# Nanobody designs against an NADPH-dependent FMN reductase

Target, an NADPH-dependent FMN reductase from Pseudomonadota: MDLAALDDIPLYNADLDGDSPPASVAQLKAAIAGADGLVICSPEYNYGIPGVLKNAIDWASRPGFASPLKGKPALIMTASPGTAGGVRAQAQIRDALAATLARPLVRQHIAIAGVASRMQDGRLTDAPTLDFIRAGLADLIEEIRWLRTARPQQA

Starting nanobody, numbered sequentially along the chain: QVQLQESGGGLEQAGDSLRLSCAASGLTLSDRGNGWFRQAPGKEREFVAYITRNGRLTYYTNSVKGRFTISRDNAKNTVYLQMNSLKPEDTAVYYCARYKGYTYSEDPDDIDYWGQGTQVTVSS

Co-folded model of the target and the binder:
């Protein structure tokens, strides 16, 4: 599993979207293209996803209908300190991914309410929450395996 | 014992084509991204081309775009560089590279395994 940093990605600008994109964009797109699947973890800010996450999706969705996101299975996890666990962020991410022709998993959503009480020293420590997340990761792995057998690659 | 073995180098005339191969033993190339770097006499080793582990995305240094094509055959554990429209400026030792990480980089420090190198010489 590889972590992608989003803070160095410039704001999407069609004038920069060509054969030589910014280096951080090229790195993001290469990481997504080479990955078997994605795990997208997001807080919910102002009933939506952080601007940096939307910006990353906007870049990674290029070129349209032929981007690294096309066909990519994705597990979505959201969290909030309140009772809802980021259900609106869930909806925004799923809509954006659908527009990119990605494959967000169809499963029970991982929307973690009261996230502050489930953490210790910056780490998620709540055992039932961790088990739920692990079940989601297992579903992602199964989807990846299924897609490999259903769509053999040309040599 | 891990080895990356380049082949296909040689002497060519400007405008000709050449195909380099890189076969690996002791490791699986499809576990990471791969690339080609080159080193001309008196210069530092420079990035030429990158390919993702599954072949879905490639990047090239500007001076070779449209002329060179990186590809891979993961069943043969092999990476290729097709070099068309060769120029004298392409003269260098070409090195196959396996990346430490899962993403694109032009920095030689992000490479964990290098091949021995193959000489490509292009006369005018």
């Amino acid at each position: 599993m590889d972590l992608a940093a989003l803070d160095d990605i410039p704001l999407y600008n069609a004038d920069l979207d060509g054969d030589s994109p910014p280096a951080s964009v090229a790195q993001l797109k290469a990481a997504i293209a080479g990955a078997d699947g994605l795990v997208i973890c997001s807080p919910e800010y102002n009933y939506g996803i952080p601007g940096v996450l939307k910006n990353a999706i906007d870049w990674a969705s290029r070129p349209g209908f032929a981007s690294p996101l096309k066909g990519k299975p994705a597990l979505i996890m959201t969290a909030s300190p309140g009772t809802a666990g980021g259900v609106r962020a869930q909806a925004q991410i799923r809509d954006a991914l659908a527009a990119t022709l990605a494959r967000p998993l169809v499963r029970q959503h991982i929307a973690i309410a009261g996230v502050a009480s489930r953490m210790q020293d910056g780490r998620l420590t709540d055992a039932p929450t961790l088990d739920f997340i692990r079940a989601g990761l297992a579903d992602l792995i199964e989807e990846i395996r299924w897609l490999r057998t259903a769509r053999p690659q040309q040599a | 014992q891990v080895q990356l073995q380049e082949s296909g180098g040689g002497l060519e005339q400007a405008g000709d084509s050449l195909r380099l191969s890189c076969a690996a033993s002791g490791l699986t190339l499809s576990d990471r991204g791969n690339g080609w770097f080159r080193q001309a006499p008196g210069k530092e080793r420079e990035f030429v081309a990158y390919i993702t582990r599954n072949g879905r995305l490639t990047y090239y240094t500007n001076s070779v775009k449209g002329r060179f094509t990186i590809s891979r055959d993961n069943a043969k554990n092999t990476v290729y560089l097709q070099m068309n429209s060769l120029k004298p400026e392409d003269t260098a030792v070409y090195y196959c590279a396996r990346y430490k990480g899962y993403t694109y980089s032009e920095d030689p420090d992000d490479i964990d395994y290098w091949g021995q190198g193959t000489q490509v010489t292009v006369s005018s």

All structures and binding outcomes here were computed, and none was checked by experiment.

Design 1. The binder received R56N, Y59F, T103L and Y104F. Its Arg56, Tyr59 and Thr103 had hydrogen-bonded to the target backbone at Lys70, Ala26 and Gln27 respectively, while Tyr104 lay against Ala26 and Gln27. Introducing these substitutions sharply lowered predicted affinity. No reliable pose emerged. Losing several polar anchors at once may have been responsible.

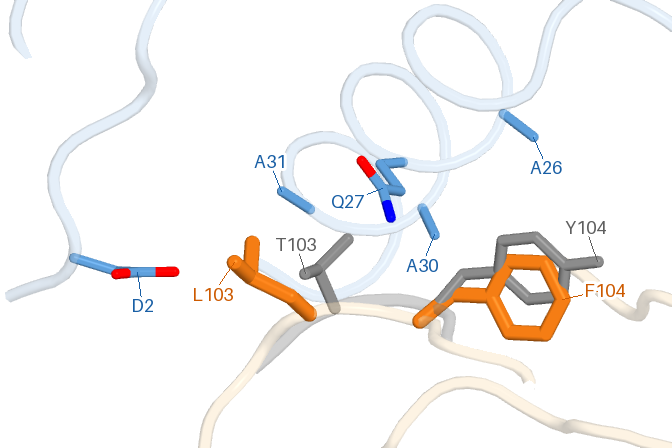
T103L and Y104F overlaid on the earlier pose near target Ala26, Gln27 and Ala31, with old side chains gray, new ones orange and target residues blue. Throughout, dashed lines are the polar contacts of just the one model drawn; only those that persist from model to model count as bonds in the text.

Design 2. Y50D, R56H, L57K and Y104W were combined. Binder Tyr50 had rested on target Ala30, Leu57 on Lys29, Ala30 and Ala33, and Arg56 and Tyr104 had their starting contacts. For this set, predicted binding was much lower than for the incumbent, still the starting design. The model could not place the binder confidently. Charges at 50 and 57 plausibly suited the alanine-rich helix poorly.

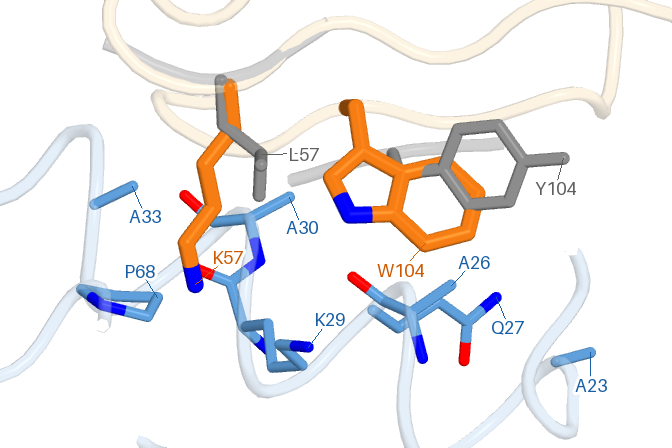
Y104W and L57K overlaid on the earlier pose near target Ala26, Gln27, Lys29 and Ala30.

Design 3. Here R53S was examined alone. In CDR2, Arg53 had formed a salt bridge with target Asp36 and had packed against Gly34 and bonded to its backbone, though it also sat near the like-charged Arg148. Predicted binding was greatly diminished, and no dependable pose remained. Short, neutral serine could not replace the salt bridge, which suggested that this was an important anchor.

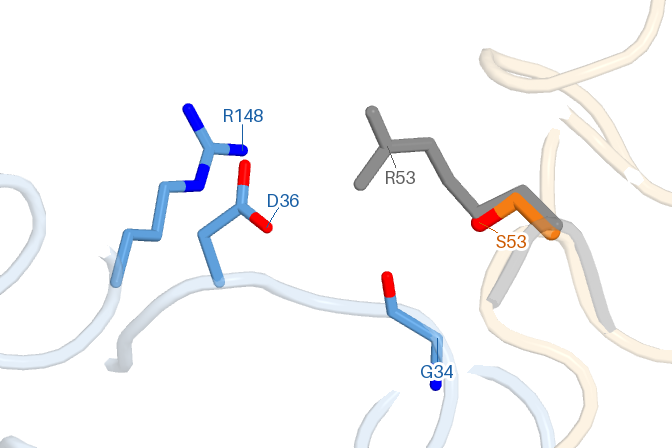
R53S overlaid on the earlier pose beside target Gly34, Asp36 and Arg148.

Design 4. R56G, L57R, K100R and Y104F came together. Binder Arg56 had reached the target's Lys70 backbone, Leu57 and Tyr104 had covered the helix, and Lys100 had no lasting contact. This variant lost much of its predicted affinity. Its placement was uncertain, but an arginine near target Lys29 and a more flexible CDR2 were possible causes.

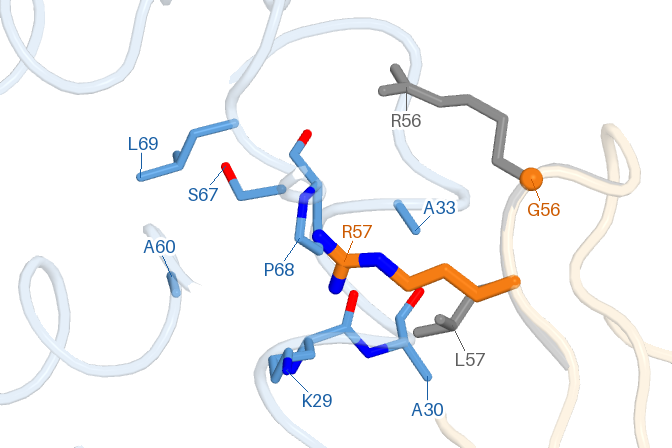
R56G and L57R overlaid on the earlier pose near target Lys29, Ala33 and Pro68.

Design 5. R53I, R56N, L57A and Y59L altered binder residues that had touched target Asp36, Lys70, Ala30 and Ala26 respectively. Predicted affinity following these substitutions decreased steeply relative to the incumbent. There was no trustworthy pose. Removal of Arg53 might have been enough, as in design 3, although the other changes could have contributed.

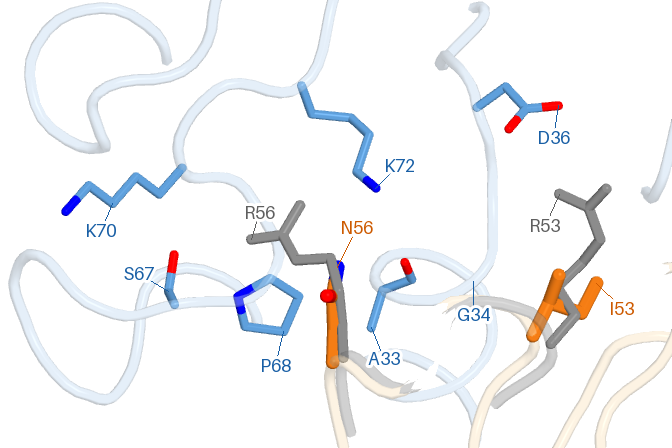
R56N and R53I overlaid on the earlier pose near target Gly34, Asp36 and Lys70.

Design 6. T52V changed a CDR2 threonine that had lain against target Ala30 and Gly34. Introducing it raised predicted affinity, and this design became the incumbent. Val52 packed against Ala33 instead. Valine has nearly threonine's shape, with a methyl in place of the hydroxyl, and probably better matched this nonpolar end of the helix.

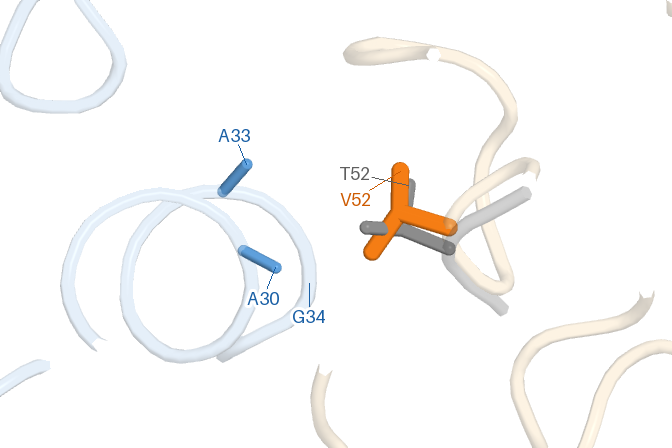
T52V beside target Ala30, Ala33 and Gly34.

Design 7. L57Y replaced the binder leucine that spanned target Lys29, Ala30 and Ala33. For L57Y, predicted binding was lower. Tyr57 kept only Lys29. Binder Tyr50 also left Ala30, Arg53 stopped packing on Gly34, and Arg56 lost a bond that it made to the Ser67 backbone in the incumbent. With these neighbours, the larger ring seemed to disturb how CDR2 sat.

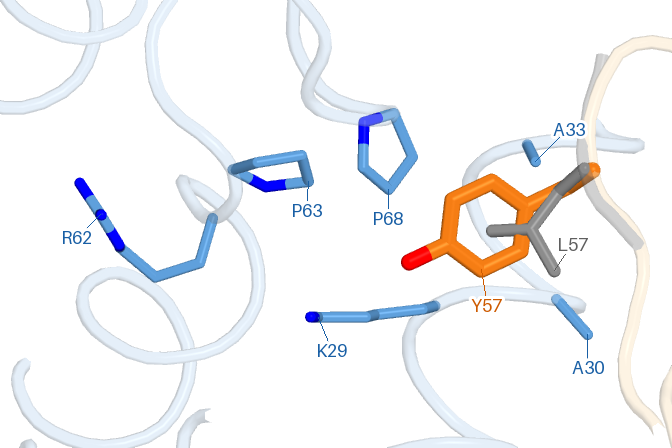
L57Y near target Lys29, Ala30 and Ala33.

Design 8. Here Y50L, N54T, L57F and Y102F were examined. Binder Tyr50 and Leu57 had shared target Ala30, Asn54 had bonded to the Ala33 backbone, and Tyr102 had touched Asp2. Predicted binding was strongly diminished. No convincing pose was found. Threonine may have been too short to make the asparagine's bond, but its effect could not be separated from the rest.

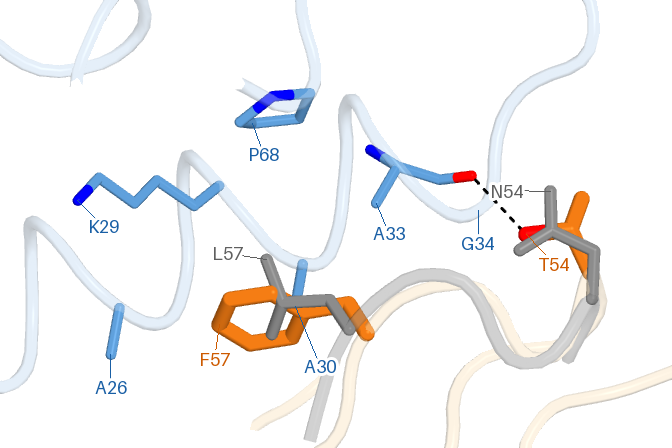
L57F and N54T near target Lys29, Ala30, Ala33 and Gly34.

Design 9. Y50Q, L57I, T103F and Y104L changed binder residues lining the target helix from Ala26 to Ala33, including the threonine bonded to the Gln27 backbone. The variant lost a great deal of predicted affinity and had no well-defined pose. Phenylalanine at 103 lacked the hydroxyl and may have been too bulky beside Ala31.

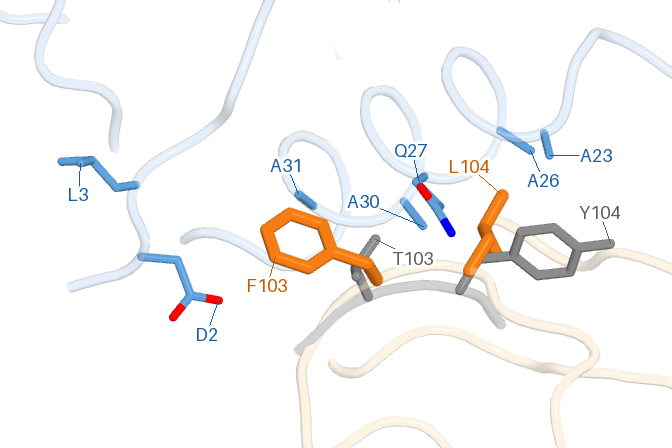
T103F and Y104L overlaid on the earlier pose near target Ala26, Gln27 and Ala31.

Design 10. Y50F, L57Y, G101K and Y104F were made together. Binder Tyr50 and Leu57 had met at target Ala30, Tyr104 had covered Ala26 and Gln27, and Gly101 had made no stable contact. Predicted affinity increased relative to the incumbent, and all four were carried forward. Phe50 stayed on Ala30, Tyr57 covered Ala26, Lys29 and Ala30, and both Phe104 and Thr103 extended to Ala30. Lys101 grazed Asp2, to which Tyr102 gained a backbone hydrogen bond. Arg56 lost its bonds to Ser67 and Lys70 but moved away from the like-charged Lys72. Fuller nonpolar packing around Ala30 was a likely explanation, though no single substitution could be credited. Since L57Y alone had been unfavorable, its effect either depended on its neighbours or was outweighed.

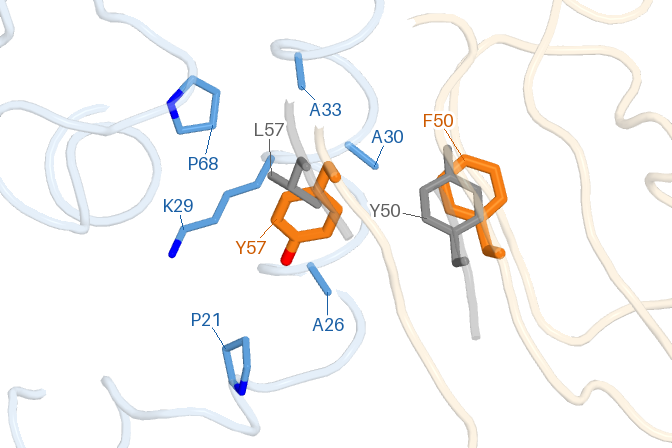
L57Y and Y50F near target Ala26, Lys29 and Ala30.

Design 11. T103V altered the CDR3 threonine that bonded to the target's Gln27 backbone and packed against Ala30 and Ala31. Introducing it lowered predicted affinity markedly. Val103 retained only Ala31. The hydrogen bonds from binder Lys65 to Ser20 and from Tyr102 to Asp2 disappeared, while Tyr59 picked up Pro21 and Arg56 approached the like-charged Arg151. This was the same exchange as in design 6, but here the hydroxyl apparently had a partner and helped position the binder.

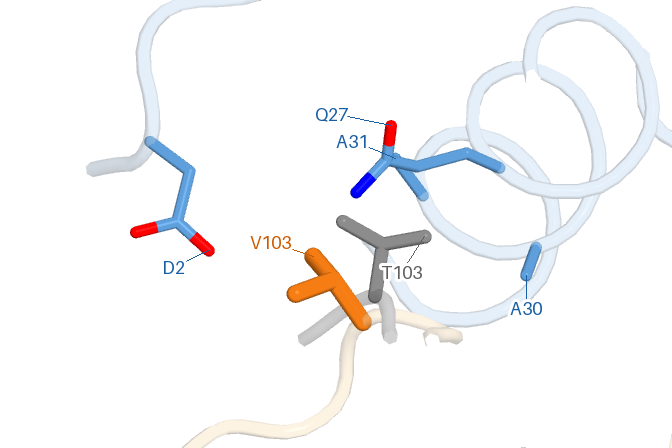
T103V beside target Gln27, Ala30 and Ala31.

Design 12. V52T and K101G restored starting residues, alongside G55N and D109S. Binder Val52 had touched target Ala33 and Lys101 had brushed Asp2, while Gly55 and Asp109 had no steady partners. For this combination, predicted binding was lower. Thr52 returned to Ala30 and Gly34, and Arg56 to Lys70 and the vicinity of Lys72. Phe104 left Ala30, and the bonds to Ser20 and Asp2 were lost. The result was consistent with a preference for valine at 52, without isolating it.

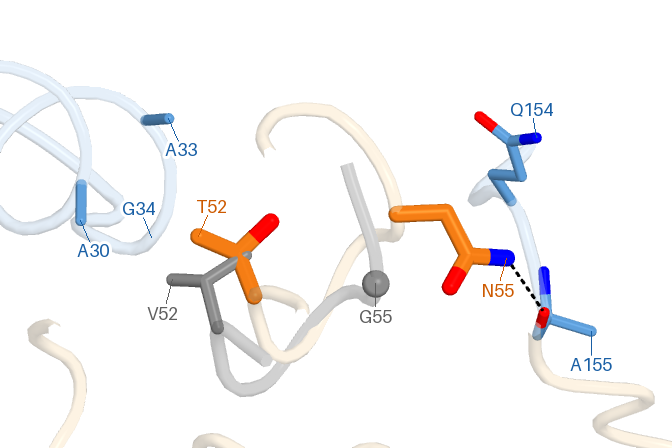
V52T and G55N with target Ala30, Ala33, Gly34 and Gln154.

Design 13. Here R56P was examined, at a binder position now only glancing off target Gln153 and Gln154. Predicted binding was diminished. Pro56 made no persistent contact, and Asn54 lost its bond to the Ala33 backbone. Tyr57 exchanged packing on Ala26 for a bond to its backbone. Proline's restricted geometry may have reshaped CDR2, affecting residues that made more contact than Arg56 itself.

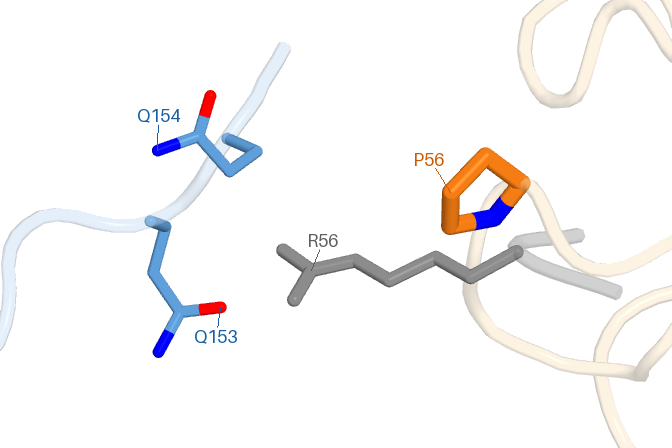
R56P near target Gln153 and Gln154.

Design 14. F50I, N54S, T103E and F104S were combined. Binder Phe50, Thr103 and Phe104 had surrounded target Ala30, with Thr103 bonded to the Gln27 backbone and Asn54 to that of Ala33. This variant suffered a large loss of predicted affinity. The binder could not be positioned reliably. Removing both rings and putting a charge against the alanines probably undermined the packing.

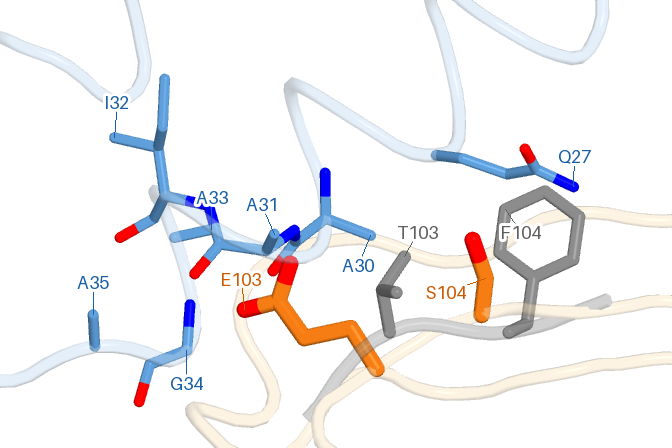
F104S and T103E overlaid on the earlier pose near target Gln27, Ala30 and Ala31.

Design 15. F50R, Y57E, Y102S and F104K replaced the binder's rings around target Ala30 and the tyrosine against Asp2. Predicted affinity following these substitutions decreased greatly from the incumbent's, leaving no credible pose. Charged groups are costly to strip of water, and the alanine methyls presumably offered little in return.

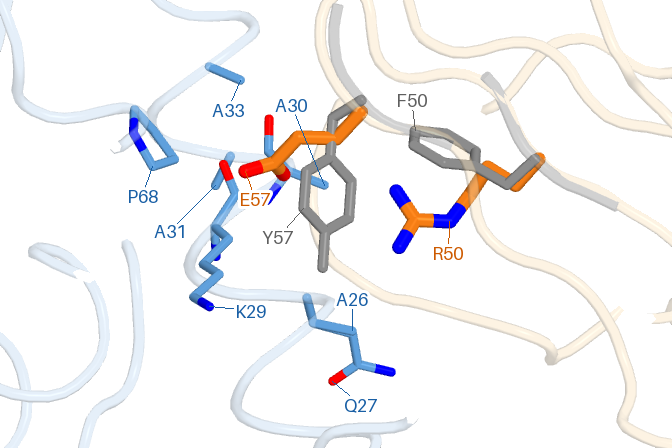
Y57E and F50R overlaid on the earlier pose near target Ala26, Lys29 and Ala30.

Design 16. Y57M, Y102M, S105T and D109S were applied. Binder Tyr57 had covered target Ala26, Lys29 and Ala30, and Tyr102 had packed against and bonded to Asp2. Ser105 had skimmed Gln27, and Asp109 had no regular contact. Introducing the set raised predicted affinity, making it the incumbent. Met57 touched only Lys29, while Val52 gained Ala30. Met102 kept the backbone bond to Asp2 and packed against Gly34, and the contacts at 105 and 109 were unchanged. Flexible methionines may have settled more easily against the helix, but the contacts did not clearly explain the gain.

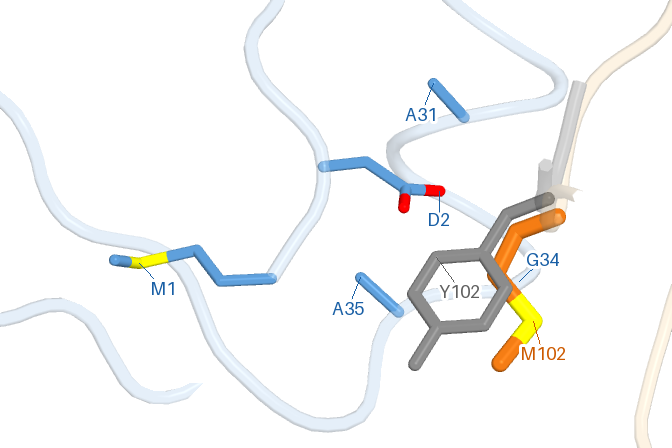
Y102M near target Asp2, Ala31 and Gly34.

Design 16 was the best overall, carrying Y50F, T52V, L57M, G101K, Y102M, Y104F, S105T and D109S relative to the start. Its predicted binding was far better than the starting nanobody's, with moderate confidence in the modelled interface.

Final sequence: QVQLQESGGGLEQAGDSLRLSCAASGLTLSDRGNGWFRQAPGKEREFVAFIVRNGRMTYYTNSVKGRFTISRDNAKNTVYLQMNSLKPEDTAVYYCARYKKMTFTEDPSDIDYWGQGTQVTVSS

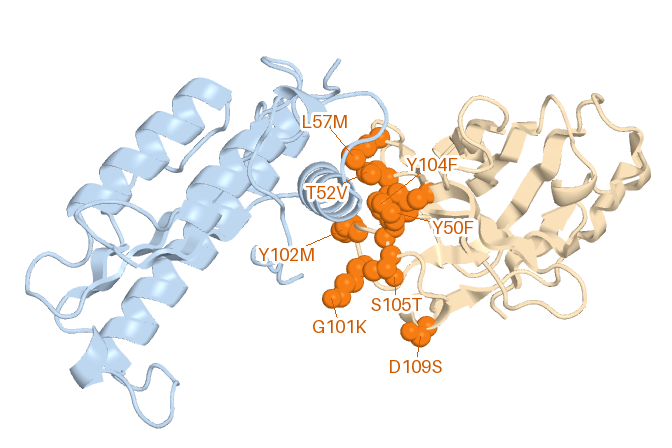
The final complex, with the target pale blue, the binder pale orange and side chains that differ from the start shown as orange spheres.

The predictions favored nonpolar coverage of the target helix from Ala26 to Gly34, held in place by a few polar contacts. The clearest preferences, from single substitutions, were binder Arg53 for target Asp36 and Gly34, Thr103 for the Gln27 backbone, and Val52 for Ala30 and Ala33. Phenylalanines at 50 and 104 and methionines at 57 and 102 were favored only as parts of combinations. Binder Tyr59 on Ala26, Lys65 at Ser20, Lys101 at Asp2 and Arg56 at Gln154 completed the modelled interface. The predictions argued against removing the charge at 53 or the hydroxyl at 103, against proline at 56 and, less directly, against charged side chains at 50, 57, 103 or 104 facing the alanines.